# Fitting an antibody Fv to a ChrR-like cupin

The surface covered by the binder consisted of a long loop near the target's N terminus, together with neighbouring β-strands and shorter stretches of loop. The target was a ChrR-like cupin domain-containing protein. All structures and binding effects described here were predicted by computation, not measured in a laboratory.

Target sequence: MESILDVIKQEWEQPKGFDPGIEQIVVNDTLDETNKKGIRTRFVRFAPGAKTQVKFIHDYHEEVYLVQGDQILLDEGELQPLQAYQQGHYFTRPAGTFHGPFSSNSGCILLEVHYYNK

Starting Fv: VH: EVQLVESGGSVVQPGRALRLSCAASGIDFYYNRMYWVRQAPGKGLEWLGVIKKFNGDAYYADSVKGRFTISRDNSKNTLYLQMNSLRIEDTAVYYCAKIDSTFSLIPIKSMVWGQGTTVTVSS VL: QSVLTQPRSVSGSPGQSVTISCTGTSSDVGDYSVDSWYQQHPGKAPKFMIYDVRKSDSGVPDRFSGSKSGNTASLIISGLQAEDEADYYCSSKPGNESLVFGGGTQLTVL

Predicted starting complex, target first:
């Protein structure tokens, strides 16, 4: 059945472990990390100046579209800017790929899809 | 338009149980977190708990943890509050609520409340 | 007991400005916390007024505004009118799985 969602009526949430100023809206979540199957679709928002502290790695594949604003790749040690990204950039990250940490100067909204190949 | 309608409030004796319902319309209920808040006569607003979207877990204020259970029936777009071992201090108007927000870098949020249902616990 | 502290009451005359304060004890009243204000008239459900320092889109008059400094948020009502007489609550979301209200402030218009 077709589902038409009004994302603007959903509450942004900050799960345990998220850095200050970083929130999400989960749209679809069938991701089963125990059985290595399924998919999760979410939006992530960085408030202006928000940053993460360490690199990320996970055993699911990830695709990310920078919907609005900027995102900055930082080096993990001193959190210095390494590369900047802007609206329209698209990222594909195979499972097991280190990525981040990240910050955002203006703030940003990301669309993320997490999935296992099956 | 979003509408929330509480029901099930009544007069009950201490020690009894009562289940409240909140019928939701105008939203994709499955995709929304839902809140219960109460207000005792002449007192302020007191958050009771939240249930996460989908078939998510519920989380409770210390004052009601262990006595109250929040559940949702996504097929009926209905939120529930099961209240057990009711006490005189549970006398209040009970509201269900949800938060709307704008999809922007700096979101503007608003909360939608029901009109409330009254629970009176007295001997 | 609430971790958000509000004055029990404030008063003002028509046309004046009043400020209702809300002081927290944690980072939930910081730049990355949700700080909200609600208005409640007797016998009515609360009305959502301000998110962070910004008004909701639902018809909140321009005389209502919010501000934040450190652990203190403020609701400011300028050009006070008789219909502004109500109870006012601040709220916060400490962590991801709770919601906290202040004790409420009764505004009297003299």
């Amino acid at each position: 059945m077709e589902s038409i969602l009004d994302v603007i009526k959903q509450e942004w949430e900050q799960p345990k472990g998220f850095d200050p100023g970083i929130e999400q809206i989960v749209v679809n979540d069938t991701l089963d990390e125990t059985n290595k199957k399924g998919i999760r679709t979410r939006f992530v928002r960085f408030a202006p100046g928000a940053k993460t502290q360490v690199k990320f790695i996970h055993d699911y594949h990830e695709e990310v579209y920078l919907v609005q604003g900027d995102q900055i790749l930082l080096d993990e040690g001193e959190l210095q800017p390494l590369q900047a990204y802007q609206q329209g950039h698209y990222f594909t990250r195979p499972a097991g790929t280190f990525h981040g940490p990240f910050s955002s100067n203006s703030g940003c909204i990301l669309l993320e899809v997490h999935y296992y190949n099956k | 338009e979003v509408q929330l309608v509480e029901s099930g409030g009544s007069v009950v004796q201490p020690g009894r149980a009562l289940r409240l319902s909140c019928a939701a319309s105008g939203i994709d209920f499955y995709y929304n977190r839902m809140y219960w808040v109460r207000q005792a006569p002449g007192k302020g607003l007191e958050w009771l708990g939240v249930i996460k979207k989908f078939n998510g877990d519920a989380y409770y204020a210390d004052s009601v943890k262990g006595r109250f259970t929040i559940s949702r029936d996504n097929s009926k777009n209905t939120l529930y509050l099961q209240m057990n071992s009711l006490r005189i201090e549970d006398t209040a108007v009970y509201y269900c609520a949800k938060i709307d927000s704008t999809f922007s870098l700096i979101p503007i949020k608003s909360m939608v409340w029901g009109q409330g249902t009254t629970v009176t616990v007295s001997s | 007991q609430s971790v958000l502290t509000q004055p029990r009451s404030v008063s003002g005359s028509p046309g004046q400005s009043v400020t209702i304060s809300c002081t927290g004890t944690s980072s939930d009243v910081g730049d990355y916390s949700v700080d909200s204000w609600y208005q409640q008239h007797p016998g009515k459900a609360p009305k959502f007024m301000i998110y962070d320092v910004r008004k909701s889109d639902s018809g909140v008059p321009d005389r209502f505004s919010g501000s934040k400094s450190g652990n203190t948020a403020s609701l400011i009502i300028s050009g006070l009118q008789a219909e502004d007489e109500a109870d006012y609550y601040c709220s916060s979301k400490p962590g991801n799985e709770s919601l906290v209200f202040g004790g409420g402030t009764q505004l009297t218009v003299l």

Binder residues are labelled VH or VL, and unlabelled residues belong to the target. Numbering is sequential along each chain.

## 1. VH Asp100 and Ser101

Changing VH Asp100 to Ile and VH Ser101 to Asp was a large predicted gain for binding. The starting Fv could not be placed reliably on the target. Now VH Ile100 lay against Lys9, while VH Asp101 touched Trp12 and formed a salt bridge with Arg45, despite the nearby negative charge of Glu23. Neither substitution could be credited alone, and both entered the baseline, the best design so far.

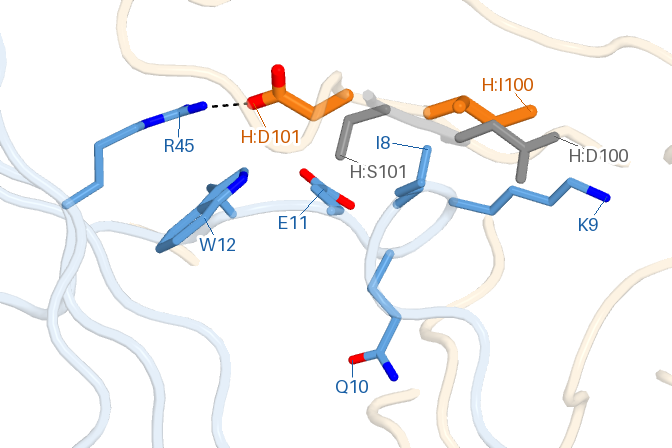
VH Asp100 to Ile and VH Ser101 to Asp near Lys9, Trp12 and Arg45, with old side chains gray, new ones orange and target residues blue. These views use one predicted model apiece and draw its polar contacts as dashes; the discussion ignores those that don't recur across predictions.

## 2. VL Asn96

Bearing the VL Asn96 to Asp substitution, the binder was predicted to bind more strongly. The asparagine had hydrogen-bonded to Glu13. The aspartate rested against Glu13 and Gln14 and hydrogen-bonded to the Gln14 backbone, while VH Arg33 gained a bond to the Trp12 backbone. These bonds probably outweighed repulsion from Glu13, and the substitution was kept.

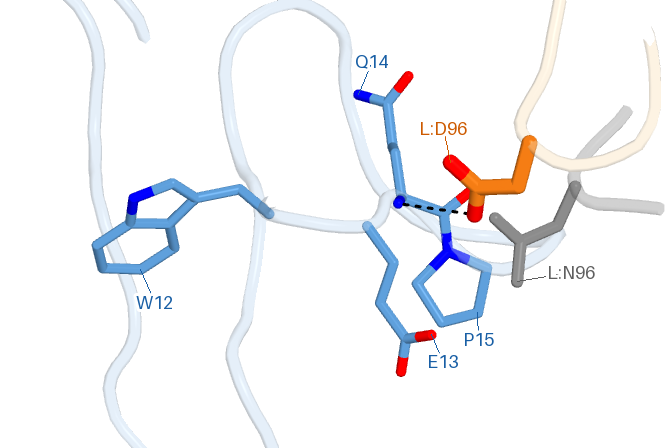
VL Asn96 to Asp beside Glu13 and Gln14.

## 3. VH Asp28, Asn32, Phe103 and Leu105

Where VH Asp28 to Ser, VH Asn32 to Leu, VH Phe103 to Gln and VH Leu105 to Trp were combined, predicted affinity fell sharply, and no reliable complex emerged. VH Phe103 had nestled among Val7, Ile8, Trp12, Phe43 and Ile109, a hydrophobic patch probably ill suited to glutamine. VH Leu105 had fitted against Gln68 and Gly107 through Ile109, where tryptophan may have been too bulky. The baseline stood.

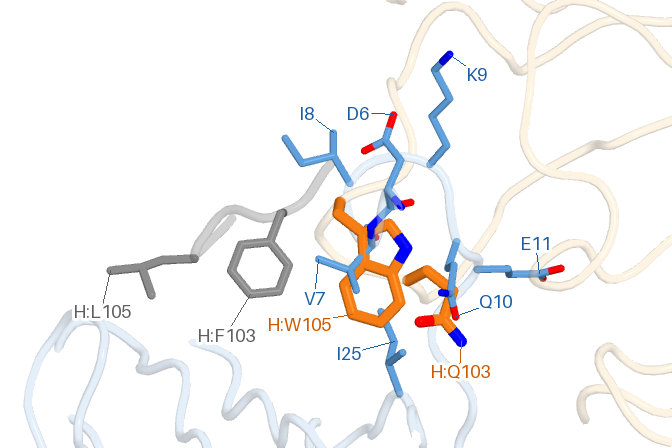
VH Phe103 to Gln and VH Leu105 to Trp, overlaid on the baseline pose, with Val7, Ile8 and Ile25.

## 4. VH Tyr31, Tyr35 and Ile99; VL Asp96

Together, VH Tyr31 to Asp, VH Tyr35 to Asp, VH Ile99 to Thr and VL Asp96 to Ser were a large predicted loss, and were discarded. The binder's position became uncertain. VH Tyr31 had touched Leu5, while VH Tyr35 and VH Ile99 had met Glu11, which a new carboxylate might repel.

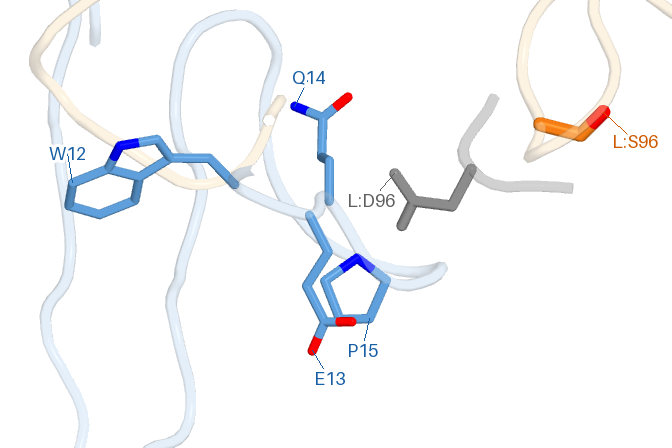
VL Asp96 to Ser, overlaid on the baseline pose beside Glu13 and Gln14.

## 5. VH Arg33, Lys52, Ile106 and Lys109

Bearing VH Arg33 to Lys, VH Lys52 to Arg, VH Ile106 to Thr and VH Lys109 to Arg, the binder was expected to bind more strongly. VH Arg33 had paired with Glu11 and bonded to the Trp12 backbone, whereas the lysine formed salt bridges with both Glu11 and Glu13. The other substituted positions made little or no contact, so the lysine was a plausible but unproven cause.

Nearby, VH Tyr31 and VH Asn32 gained hydrogen bonds to Gln10, while VH Asp28 released Leu5 and Asp6. All four substitutions joined the baseline.

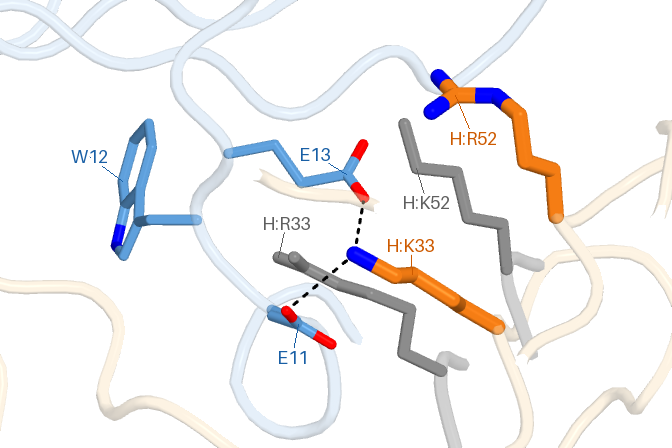
VH Arg33 to Lys and VH Lys52 to Arg, with Glu11, Trp12 and Glu13.

## 6. VH Asp28 and Tyr31

Where VH Asp28 to Ile and VH Tyr31 to Asp were made, computed affinity dropped steeply. The tyrosine had lain against Ser3, Leu5 and Val27, its backbone bonded to Gln10; its replacement merely grazed Leu5 and Gln10. VH position 28 remained peripheral. The binder shifted, losing the contact between VH Lys53 and Val26, and neither change was kept.

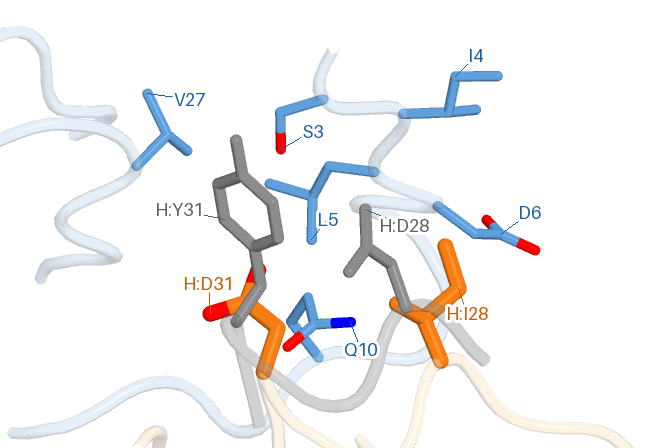
VH Asp28 to Ile and VH Tyr31 to Asp near Ser3, Ile4, Leu5 and Val27.

## 7. VH Tyr31 and Asp101

VH Tyr31 to Met with VH Asp101 to Phe was a large modelled loss, leaving the baseline unchanged. In that baseline, VH Asp101 no longer paired with Arg45 but hydrogen-bonded to the backbones of Gln10 and Trp12. Both replacements still touched the target, yet the hydrogen bonds at both positions vanished, as did those from VH Asn32 and VH Thr102. Nonpolar contact apparently could not replace this network.

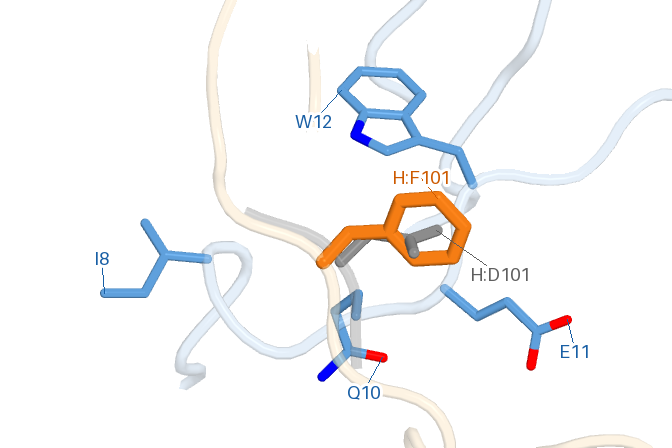
VH Asp101 to Phe beside Gln10, Glu11 and Trp12.

## 8. VH Tyr31; VL Val29

Bearing VH Tyr31 to Asp and VL Val29 to Gly, the binder was predicted to bind far less strongly. The aspartate retained the backbone bond to Gln10 but lost the ring's contacts with Ser3, Leu5 and Val27. VL position 29 made no lasting contact in either form. Both changes were dropped.

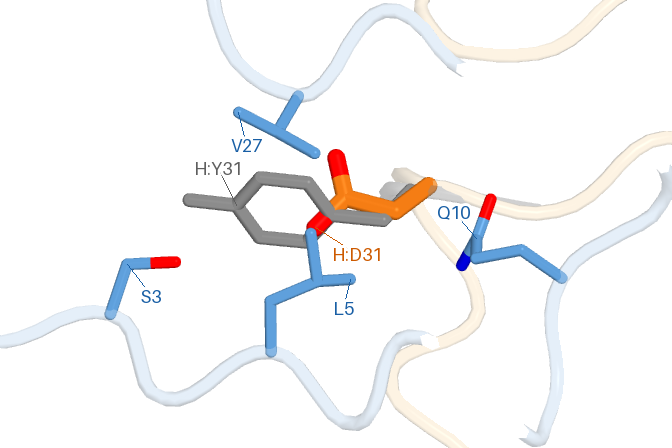
VH Tyr31 to Asp with Ser3, Leu5, Gln10 and Val27.

## 9. VH Ile99

Where VH Ile99 to Tyr was made, predicted affinity was roughly preserved. Either side chain lay against Glu11, suggesting room for a larger residue, although VH Tyr31 and VH Asn32 lost their bonds to Gln10. The baseline kept isoleucine.

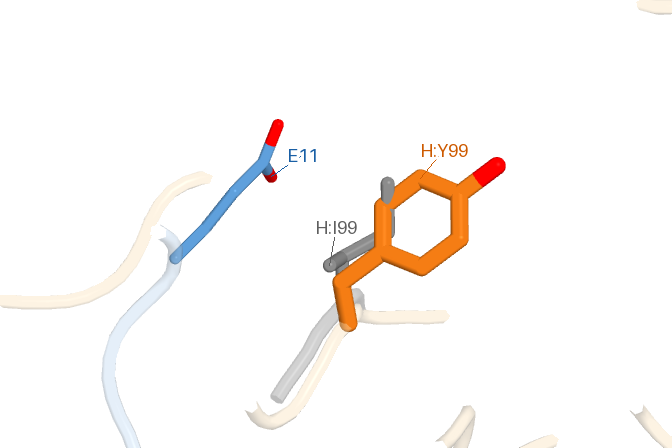
VH Ile99 to Tyr beside Glu11.

## 10. VH Ile100, Asp101, Pro107 and Arg109

Combining VH Ile100 to Leu, VH Asp101 to Ser, VH Pro107 to Ser and VH Arg109 to Gln was a large computed loss, with no dependable pose. The proline had leaned on Trp12 and Arg45. Removing its rigid ring along with the aspartate may have loosened the third VH binding loop. Nothing was carried forward.

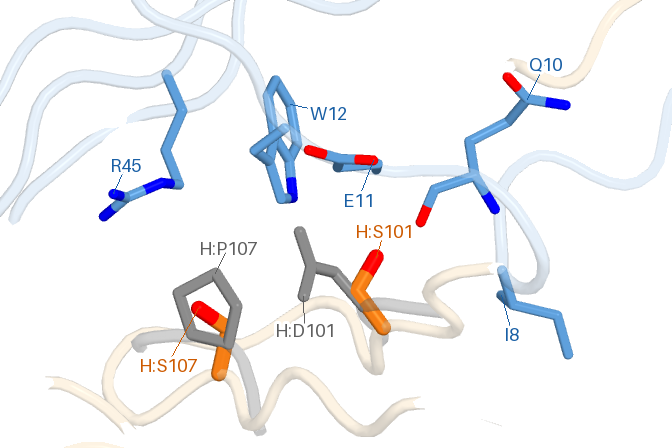
VH Asp101 to Ser and VH Pro107 to Ser, overlaid on the baseline pose near Trp12 and Arg45.

## 11. VH Tyr31; VL Val53

Bearing VH Tyr31 to Asp and VL Val53 to Thr, the binder was expected to bind much more weakly, and its placement was unresolved. The valine had made no persistent contact, so suspicion fell on removing the tyrosine from Leu5 and Val27. The baseline stood.

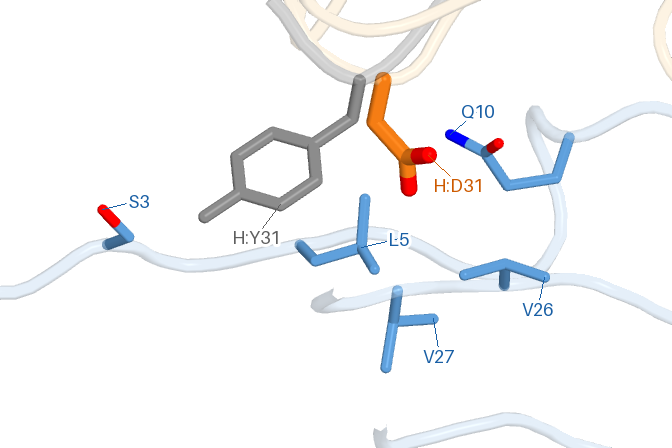
VH Tyr31 to Asp, overlaid on the baseline pose near Leu5 and Val27.

## 12. VH Arg52, Phe103, Thr106 and Pro107

With VH Arg52 to Pro, VH Phe103 to Leu, VH Thr106 to Arg and VH Pro107 to Ala, modelled affinity fell sharply. No reliable complex remained, and the variant was set aside. Of the original residues, only the phenylalanine and proline had made substantial contact, both with Trp12. Smaller side chains may have covered it poorly.

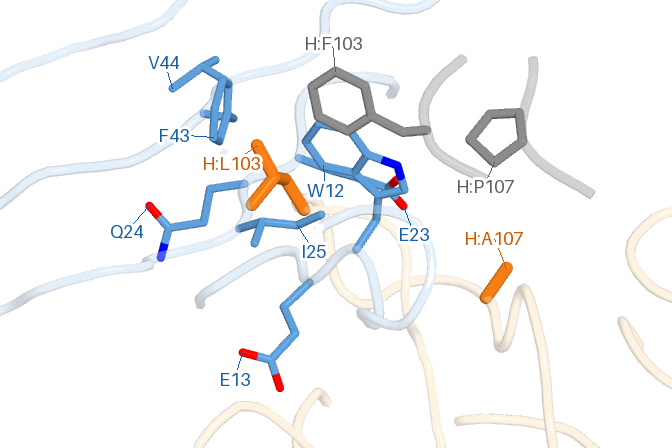
VH Phe103 to Leu and VH Pro107 to Ala, overlaid on the baseline pose near Trp12 and Phe43.

## 13. VH Tyr31, Phe54 and Phe103; VL Lys93

The set of VH Tyr31 to Asp, VH Phe54 to Met, VH Phe103 to Met and VL Lys93 to Phe was a large predicted loss and was rejected. It removed three aromatic rings, including that of VH Phe54 against Val26 and Val27, plus the salt bridge from VL Lys93 to Glu11. The pose was uncertain, and no single cause could be assigned.

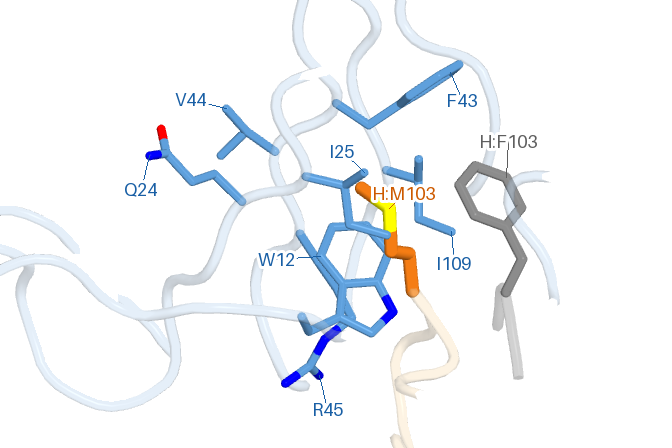
VH Phe103 to Met, overlaid on the baseline pose among Trp12, Phe43 and Ile109.

## 14. VH Ile27, Asp101, Thr102 and Ser104

Bearing VH Ile27 to Phe, VH Asp101 to Gln, VH Thr102 to Met and VH Ser104 to Gly, the binder was computed to bind far less strongly and could not be placed reliably. The isoleucine had touched Lys9, while the aspartate and the threonine's backbone had bonded to Trp12. An altered loop shape might have disrupted those bonds. The baseline was retained.

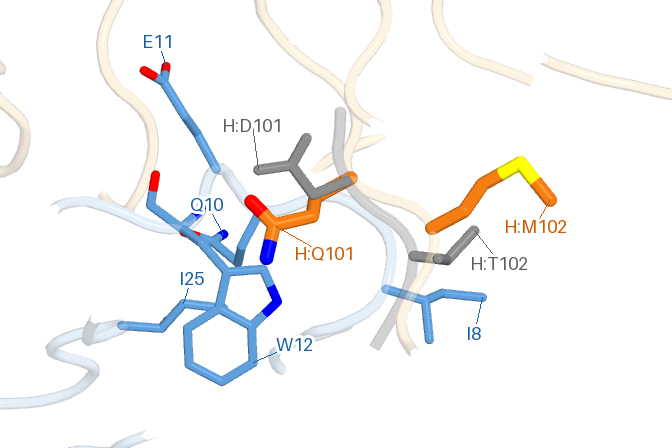
VH Asp101 to Gln and VH Thr102 to Met, overlaid on the baseline pose near Gln10 and Trp12.

## 15. VH Tyr31

Where VH Tyr31 to Asp was made alone, predicted affinity dropped steeply, and the binder's position was again unresolved. This substitution therefore sufficed for a large loss, probably because a short, charged side chain could not cover nonpolar Leu5 and Val27. It was discarded, and the effects of its earlier companions remained unknown.

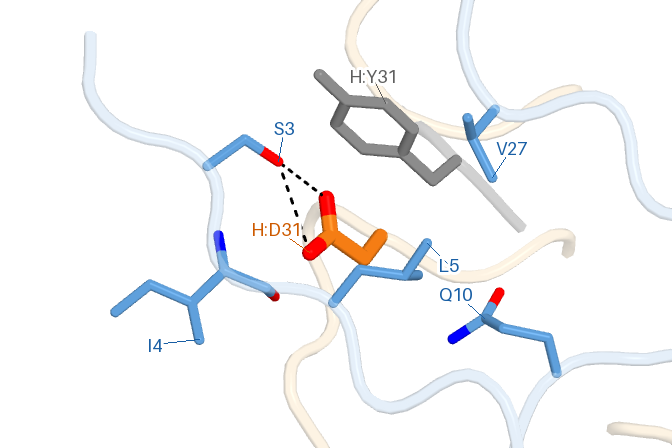
VH Tyr31 to Asp near Ser3, Leu5 and Val27.

## 16. VH Tyr31, Asn32, Lys53 and Phe54

Together, VH Tyr31 to His, VH Asn32 to Trp, VH Lys53 to Trp and VH Phe54 to Met were a large modelled loss, yielding no trustworthy pose. The asparagine had bonded to Gln10 and the lysine to the Val26 backbone. Bulky tryptophans may have disturbed both bonds, while the other replacements perhaps covered Val27 less well. None was kept.

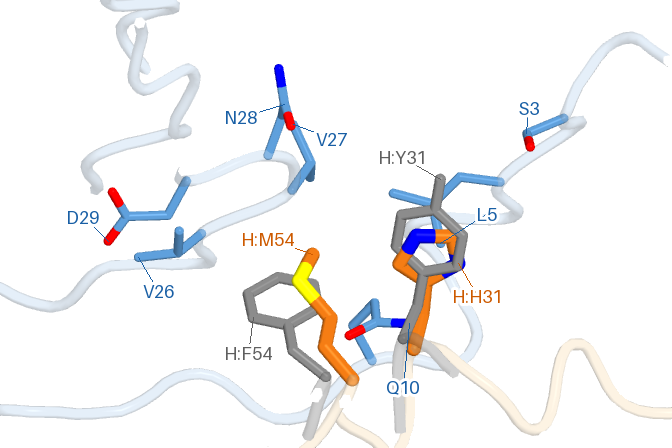
VH Tyr31 to His and VH Phe54 to Met, overlaid on the baseline pose near Leu5, Val26 and Val27.

## What the target favoured

The best design combined variants 1, 2 and 5 and was predicted to bind far better than the start, with a confidently modelled interface.

Final Fv: VH: EVQLVESGGSVVQPGRALRLSCAASGIDFYYNKMYWVRQAPGKGLEWLGVIRKFNGDAYYADSVKGRFTISRDNSKNTLYLQMNSLRIEDTAVYYCAKIIDTFSLTPIRSMVWGQGTTVTVSS VL: QSVLTQPRSVSGSPGQSVTISCTGTSSDVGDYSVDSWYQQHPGKAPKFMIYDVRKSDSGVPDRFSGSKSGNTASLIISGLQAEDEADYYCSSKPGDESLVFGGGTQLTVL

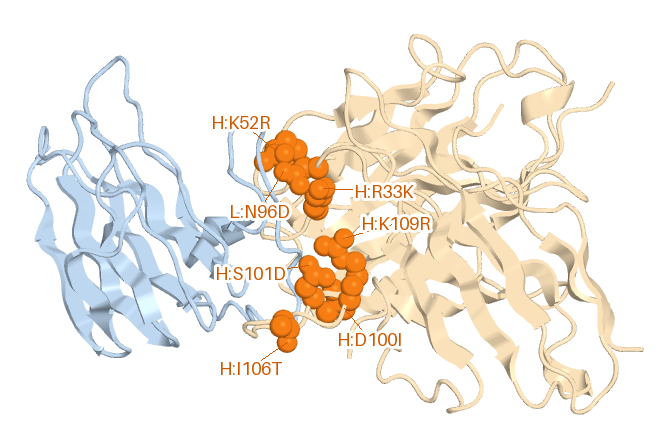
The final complex, with the target pale blue, the binder pale orange and side chains differing from the start as orange spheres.

The predictions favoured nonpolar cover for two patches: aromatic VH Tyr31 and VH Phe54 around Val27, and VH Phe103, VH Leu105 and VH Pro107 around Trp12 and Ile109. Along the target's N-terminal loop, they favoured aliphatic VH Ile100 against Lys9, hydrogen bonding from VH Asn32, VH Tyr35, VH Asp101 and VL Asp96, and positive charges facing Glu11 from VH Lys33 and VL Lys93. Of these preferences, only VH Tyr31 and VL Asp96 were tested singly; the rest were inferred from contacts and grouped substitutions.

VH position 99 tolerated a larger ring. The clearest change to avoid was aspartate at VH position 31, and the predictions also disfavoured every combination that replaced VH Asp101, VH Phe103 or VH Pro107.